Client: The target is a bacterial acyl carrier protein: MEQIRQVIKKFILENILFEDDENALDYDDSFIEKGIIDSTGVLELVNFIEEEFSVSVDDEEMIPENLDSVNKLAGFVNKKKEN

The starting antibody Fv is: VH: QVQLVQSGAEVKKPGSSVKVSCKASGGTSKLPLVSWVRQAPGQGLEWMGWINRNLDAANYAQKFQGRVIITADESSNTAYMELNSLKSEDTAVYYCAKRADSSESSVPIYSLGAFTIWGQGTMVTVSS VL: DIVLTQTPLSLPVSLGDQASISCRSSQSHLYSYRPIYVHWYLQKPGQSPKLLIYKTSNRLSGVPDRFSGSGSGTDFTLKISRVEAEDLGVYFCSQGGPGGRVTFGAGTKLELK

Computed backbone of the complex, before any changes:
Amino acid sequence: MEQIRQVIKKFILENILFEDDENALDYDDSFIEKGIIDSTGVLELVNFIEEEFSVSVDDEEMIPENLDSVNKLAGFVNKKKEN
Amino acid sequence: QVQLVQSGAEVKKPGSSVKVSCKASGGTSKLPLVSWVRQAPGQGLEWMGWINRNLDAANYAQKFQGRVIITADESSNTAYMELNSLKSEDTAVYYCAKRADSSESSVPIYSLGAFTIWGQGTMVTVSS
Amino acid sequence: DIVLTQTPLSLPVSLGDQASISCRSSQSHLYSYRPIYVHWYLQKPGQSPKLLIYKTSNRLSGVPDRFSGSGSGTDFTLKISRVEAEDLGVYFCSQGGPGGRVTFGAGTKLELK
């Protein structure tokens, strides 16, 4: 779980935000509400998640409950890997 | 099995608009993410954009930005593509397409842009 | 956007020949760490495209094993070991990446000599 969160946070900071400061993104920050990642950026996260963790994200699973924070993404990835 | 059924062929005048529908049926019948692709006669495929209904978001190819509007109606499992300010160069077959659900265990990992399910196509002819 | 260049644009063959179709990408990665993958479609006259190969080398269920995909970096290839009549048509490569943005190659027409 913590390893998954760290991988996701690093990706977002380096590739989406272009930010060195780890305090720029908290694990519970809403991507959409805080304007950190727009809705197209969420699809970029899906592509990263599928490749990095070898999981599939169904189109019906692309909902904010699964995708809208580092913690939500990590929880979703962990669930997909256990199945 | 999910099928995508599109609205019928249309003949349009330059400067007008067209709105093509794409309805899912069979299987779970939802269209949370669908893309639109067109093909002019004798030409290649051009991706136009997608809509993600669950994220309430759409993304368009730069070529079509400002002229295309992609929408979806979850209650009818129907997506729409509207192309405005039509020109003769917009004469094409318009397809809706989606990737398969990962619950089909024969394909362990899908990628965005690997479209396994296509509509039958809608011919739009723009002529004066 | 990523440009995919297919060669040849027309590939005349005899039945039983081996066929090879190339797809070259304008860049090797979608993101700083993610390599490009290509997908391969066959479109027969009057039909929608049909996916054959996804993520460069993975055949869809029901696609004959005479089809194979390979490649990495900027260079990708679709091979057909022994062309059959049902294989004739236009082949497209595509890629899908960040933001769900898709591009296609111009197509390669596989046709009888």

Consultant: Every structure and binding outcome here is a computer prediction, not a measurement.

Client: Numbering each chain sequentially, with H: for heavy, L: for light and no prefix for the target, what does H:R99Y do?

Consultant: It is predicted to diminish binding. In CDR-H3, H:R99 forms salt bridges with E50 and D59 and a hydrogen bond to the V57 backbone. With tyrosine, the antibody cannot be placed reliably on the target. A neutral ring probably cannot replace a positive charge between two carboxylates. The starting design remains the running best.

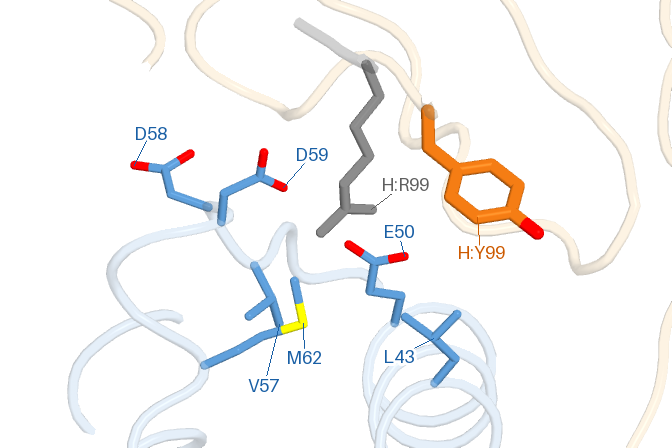
H:R99Y is shown with the old side chain gray, the new one orange and target residues, including E50, V57 and D59, blue. These views use one predicted model apiece and draw its polar contacts as dashes; the discussion ignores those that don't recur across predictions.

Client: How about L:S32T, in CDR-L1?

Consultant: Predicted affinity is about the same. Serine hydrogen-bonds to N15, whereas threonine finds no lasting partner. L:Y31 also loses its packing against E44, and L:R34 against N47, while H:I109 gains contact with S56. These changes may offset one another, and the swap is not kept.

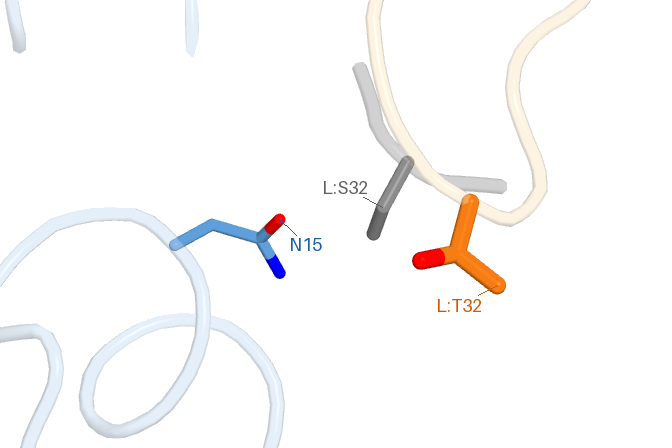
L:S32T is shown beside target residue N15.

Client: What happens with methionine in place of the arginine, H:R99M?

Consultant: This mutant is predicted to bind worse, and it yields no trustworthy bound structure. Methionine is long and flexible like arginine, but cannot pair with E50 and D59 or donate a hydrogen bond to V57. Together with the tyrosine result, that suggests the charged tip is what matters. Arginine stays.

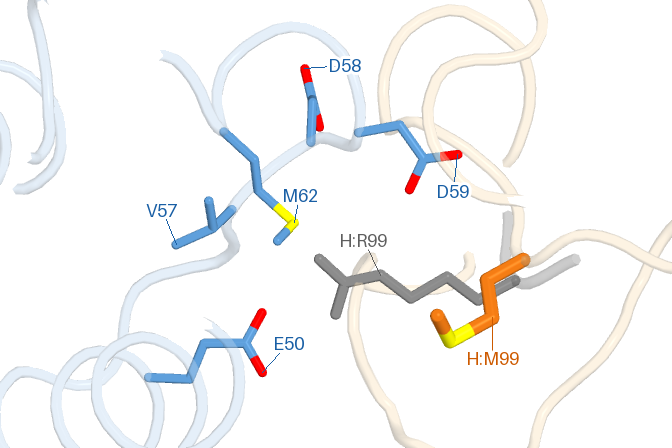
H:R99M is shown with target residues E50, V57, D58, D59 and M62.

Client: And H:P108E, further along CDR-H3?

Consultant: It leaves predicted binding essentially unchanged. The proline only grazes S56, and glutamate makes no persistent contact. The position seems too peripheral for the added charge or the lost rigidity to count, so the running best stands.

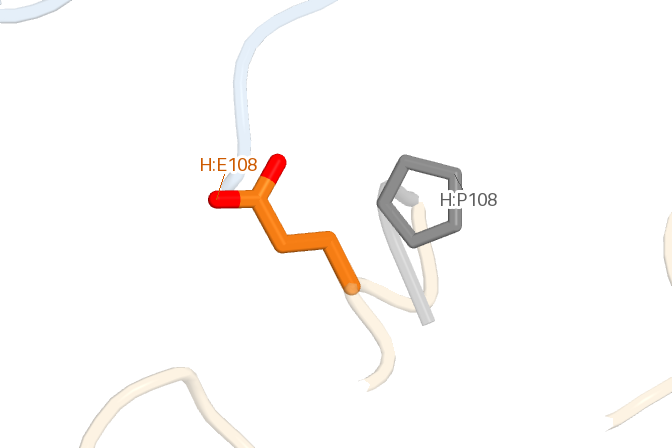
H:P108E is shown with no target residue near enough to draw.

Client: What does L:G97D do in CDR-L3?

Consultant: It is predicted to boost binding. Neither glycine nor aspartate holds a steady contact with the target, but neighbouring L:P98 gains a backbone-to-backbone hydrogen bond with E44. Meanwhile, packing is lost between L:Y31 and E44 and between L:Y37 and E51. The benefit is probably indirect: replacing a flexible glycine may settle the loop in a shape that presents its backbone to the target. This mutant becomes the running best.

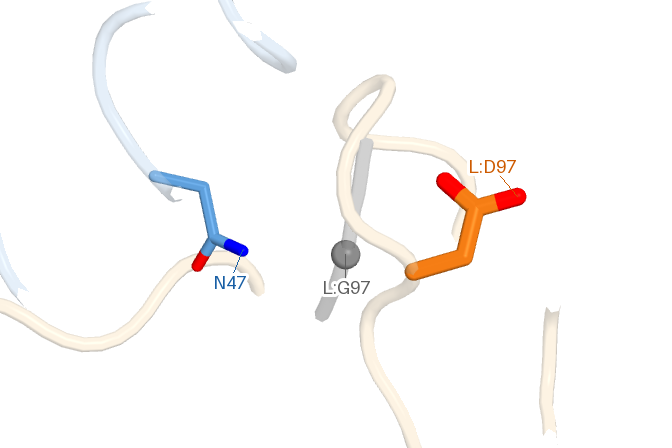
L:G97D is shown near target residue N47.

Client: On that background, how does H:L112V fare?

Consultant: Predicted affinity decreases. This CDR-H3 leucine rests against L43 on a target helix, and the shorter valine hardly reaches it. H:D101 also ends up near E60, bringing like charges together. The position appears to need leucine's reach to cover that hydrophobic surface, and leucine is retained.

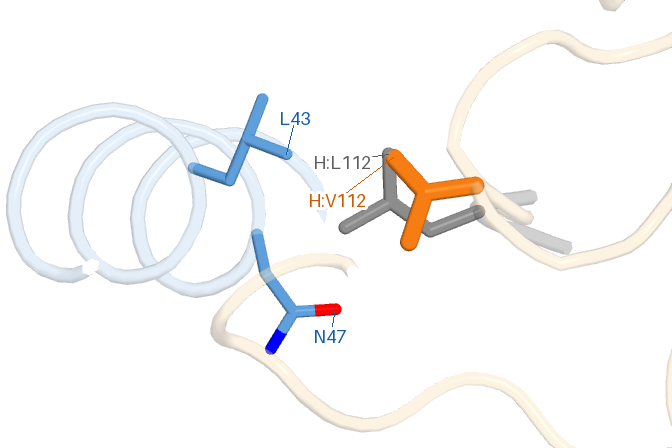
H:L112V is shown with target residues L43 and N47.

Client: What about H:L55Y, in CDR-H2?

Consultant: The mutant is predicted to bind better. Leucine touches I37, V42, I63 and P64. Tyrosine gives up I37, keeps the others and adds I32, S39 and M62, so its larger ring plausibly fills this mostly hydrophobic patch more completely. Elsewhere, H:W50 gains contact with T40, and H:Y110 settles against S54 and hydrogen-bonds to its backbone. The swap joins L:G97D in the running best.

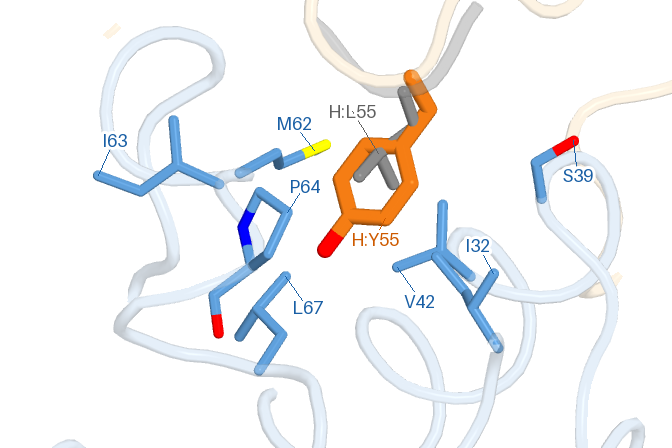
H:L55Y is shown among target residues I32, S39, V42, M62, I63 and P64.

Client: And H:L33K, in CDR-H1?

Consultant: Predicted affinity decreases sharply. Leucine lies against L43, D59 and M62, while the lysine mutant has no dependable docked arrangement. Although D59 might seem an inviting partner, lysine would probably bury its charge beside the nonpolar L43 and M62. The swap is dropped.

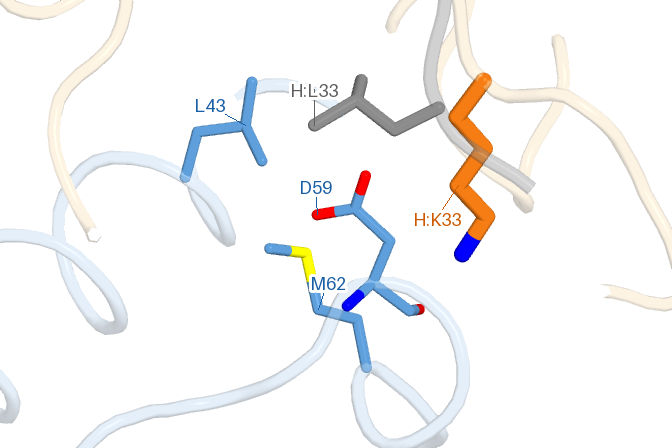
H:L33K is laid onto the earlier design's pose, beside target residues L43, D59 and M62.

Client: What about the neighbouring swap, H:P32A?

Consultant: Predicted affinity increases. Proline leans on D59 and E60. Alanine lets go of E60 but stays against D59 and hydrogen-bonds to it through the backbone. Proline lacks a backbone NH, so restoring that donor is a likely reason for the gain.

The surroundings rearrange too. H:N54 gains a hydrogen bond to the D59 backbone, H:K98 takes over the D59 salt bridge from H:R99, and H:L112 reaches V46, while H:L33 loses D59 and M62. This swap is carried forward with the earlier two.

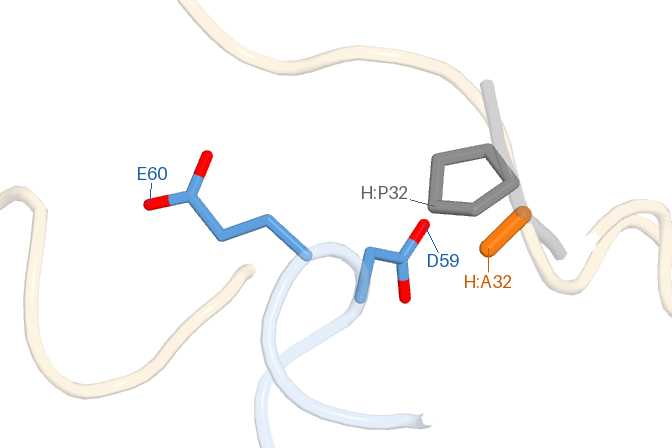
H:P32A is shown with target residues D59 and E60.

Client: How does H:N54S, in CDR-H2, compare with that running best?

Consultant: It is predicted to bind about equally well. Asparagine hydrogen-bonds to the backbones of D59 and M62 and touches I63. Serine preserves the M62 bond and the I63 contact, though the D59 bond goes and H:Y55 loses touch with M62. A smaller polar residue seems adequate, but brings no advantage, so asparagine stays.

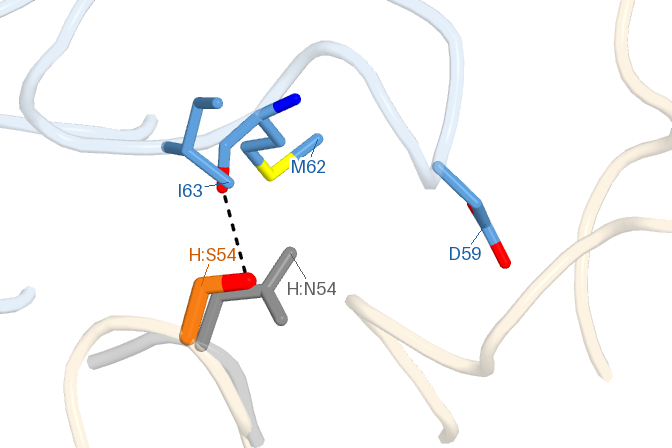
H:N54S is shown with target residues D59, M62 and I63.

Client: What does H:Y55P do?

Consultant: It is predicted to diminish binding greatly. In the running best, tyrosine covers I32, V42, M62, I63 and P64, but with proline the binding geometry is uncertain. Proline is presumably too small to span the patch and may also distort CDR-H2. Tyrosine is kept.

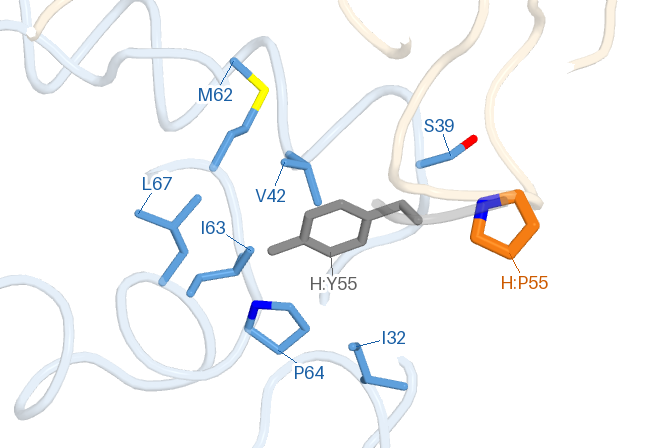
H:Y55P is laid onto the earlier design's pose, among target residues including I32, V42, M62, I63 and P64.

Client: And proline two positions along, H:A57P?

Consultant: That mutant is predicted to bind worse. Alanine sits against S39. With proline, the backbones of both H:P57 and H:D56 hydrogen-bond to S39, and H:K30 engages E60. However, H:A32 and H:N54 lose their hydrogen bonds to D59, and H:Y55 loses M62. The new bonds apparently do not repay those losses, and the swap is set aside.

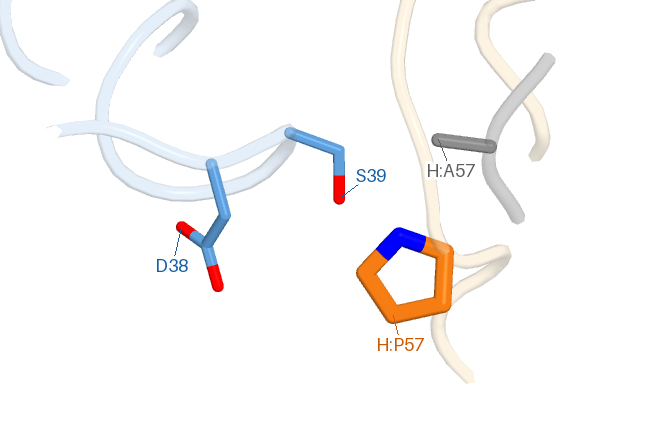
H:A57P is shown with target residues D38 and S39.

Client: Back in CDR-H3, what about H:S102Y?

Consultant: There is a large decrease in predicted affinity. Tyrosine keeps serine's backbone hydrogen bond to D58 and adds contact with S56, while H:L112 comes away from V46. The bulky ring may shift the loop, but the contacts do not explain so large a drop. Serine remains.

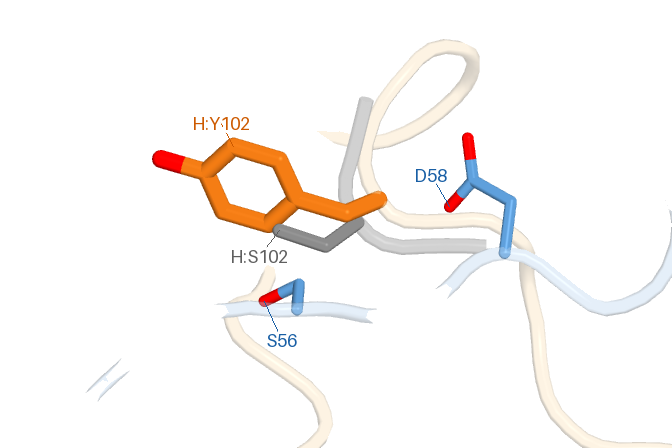
H:S102Y is shown with target residues S56 and D58.

Client: How does H:Y55N fare?

Consultant: It is predicted to bind far worse. In place of tyrosine's broad hydrophobic contact, asparagine only brushes S39 and V42. H:N54 loses its hold on M62 and I63, and H:A32 its hydrogen bond to D59, although H:L33 and H:R99 regain contact with D59. A small polar side chain probably leaves the patch uncovered and loosens its neighbours. The running best is unchanged.

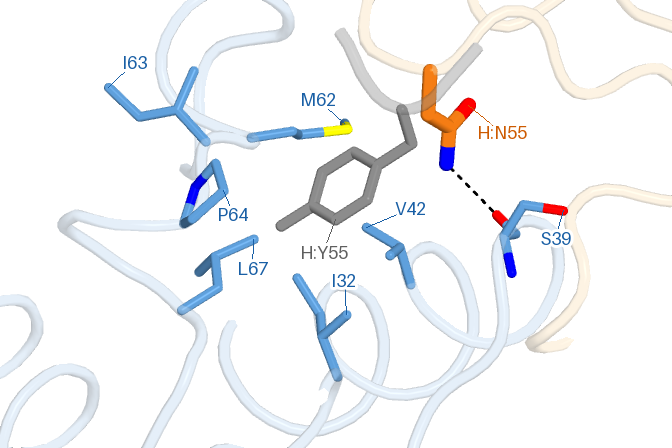
H:Y55N is shown among target residues I32, S39, V42, M62, I63 and P64.

Client: And phenylalanine there, H:Y55F?

Consultant: This swap is predicted to diminish binding severely. Phenylalanine touches the same residues as tyrosine: I32, V42, M62, I63 and P64. H:N54 gains packing against M62, but the H:A32 bond to D59 and the H:L112 contact with V46 disappear. The hydroxyl may help position the antibody, yet it has no evident hydrogen-bond partner on the target, so the local contacts leave the result unexplained. Tyrosine stays.

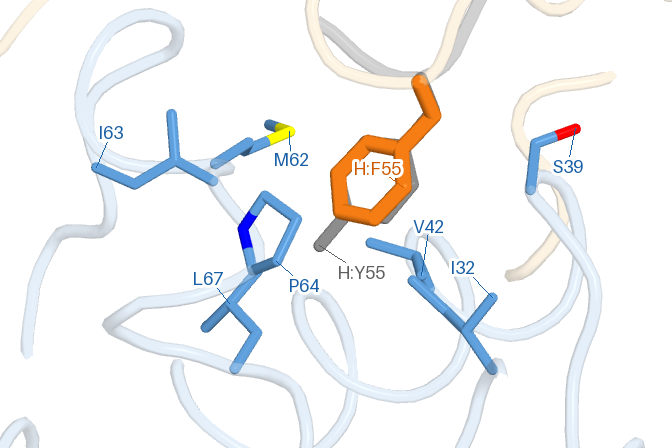
H:Y55F is shown with target residues including I32, V42, M62, I63 and P64.

Client: What does H:L31R do in CDR-H1?

Consultant: Predicted affinity decreases steeply. Leucine and arginine both merely skim D59, so the added charge earns no salt bridge, and H:L112 again loses V46. Leucine might support the shape of its loop, but the contacts offer little explanation. The swap is not adopted.

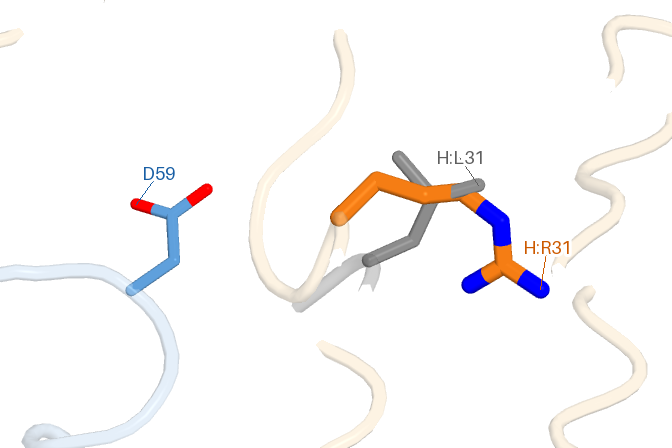
H:L31R is shown beside target residue D59.

Client: Which design is best overall?

Consultant: The one carrying L:G97D, H:L55Y and H:P32A. It is predicted to bind far better than the start, and its interface is modelled with confidence.

Its sequence is: VH: QVQLVQSGAEVKKPGSSVKVSCKASGGTSKLALVSWVRQAPGQGLEWMGWINRNYDAANYAQKFQGRVIITADESSNTAYMELNSLKSEDTAVYYCAKRADSSESSVPIYSLGAFTIWGQGTMVTVSS VL: DIVLTQTPLSLPVSLGDQASISCRSSQSHLYSYRPIYVHWYLQKPGQSPKLLIYKTSNRLSGVPDRFSGSGSGTDFTLKISRVEAEDLGVYFCSQGDPGGRVTFGAGTKLELK

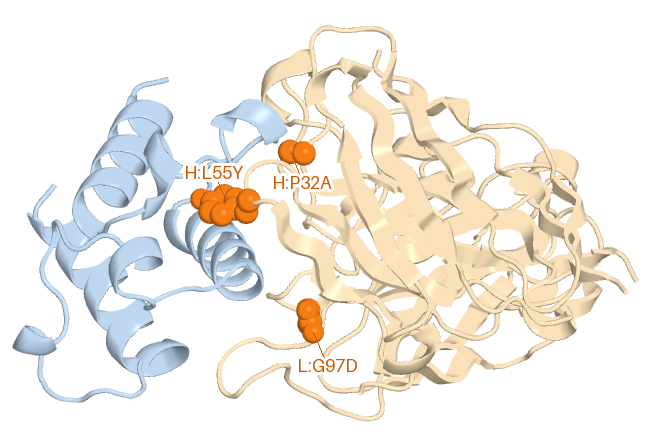
The whole final complex is shown with the target pale blue, the binder pale orange and the side chains that differ from the start as orange spheres.

Client: So what does this target want from a binder?

Consultant: The predictions favor covering its hydrophobic surface while pairing with the acidic residues alongside. On the hydrophobic side, that means tyrosine specifically at H:55, against I32, V42 and M62 to P64. It also means leucines at H:33 and H:112, which join H:W50 around L43, with H:L112 reaching V46.

On the acidic side, they favor H:R99 pairing with E50 and the V57 backbone, and H:K98 pairing with D59. Small residues suit H:32 and H:102, whose backbones bond to D59 and D58, and either asparagine or serine serves at H:54. In the light chain, L:K55 pairs with E51, and aspartate is preferred to glycine at L:97, perhaps because it helps L:P98 meet E44.

They disfavor removing the charge at H:99, shortening H:112, putting a large ring at H:102, or placing proline at H:32, H:55 or H:57. Positive charge at H:31 or H:33 is also predicted to diminish binding, even with D59 close by.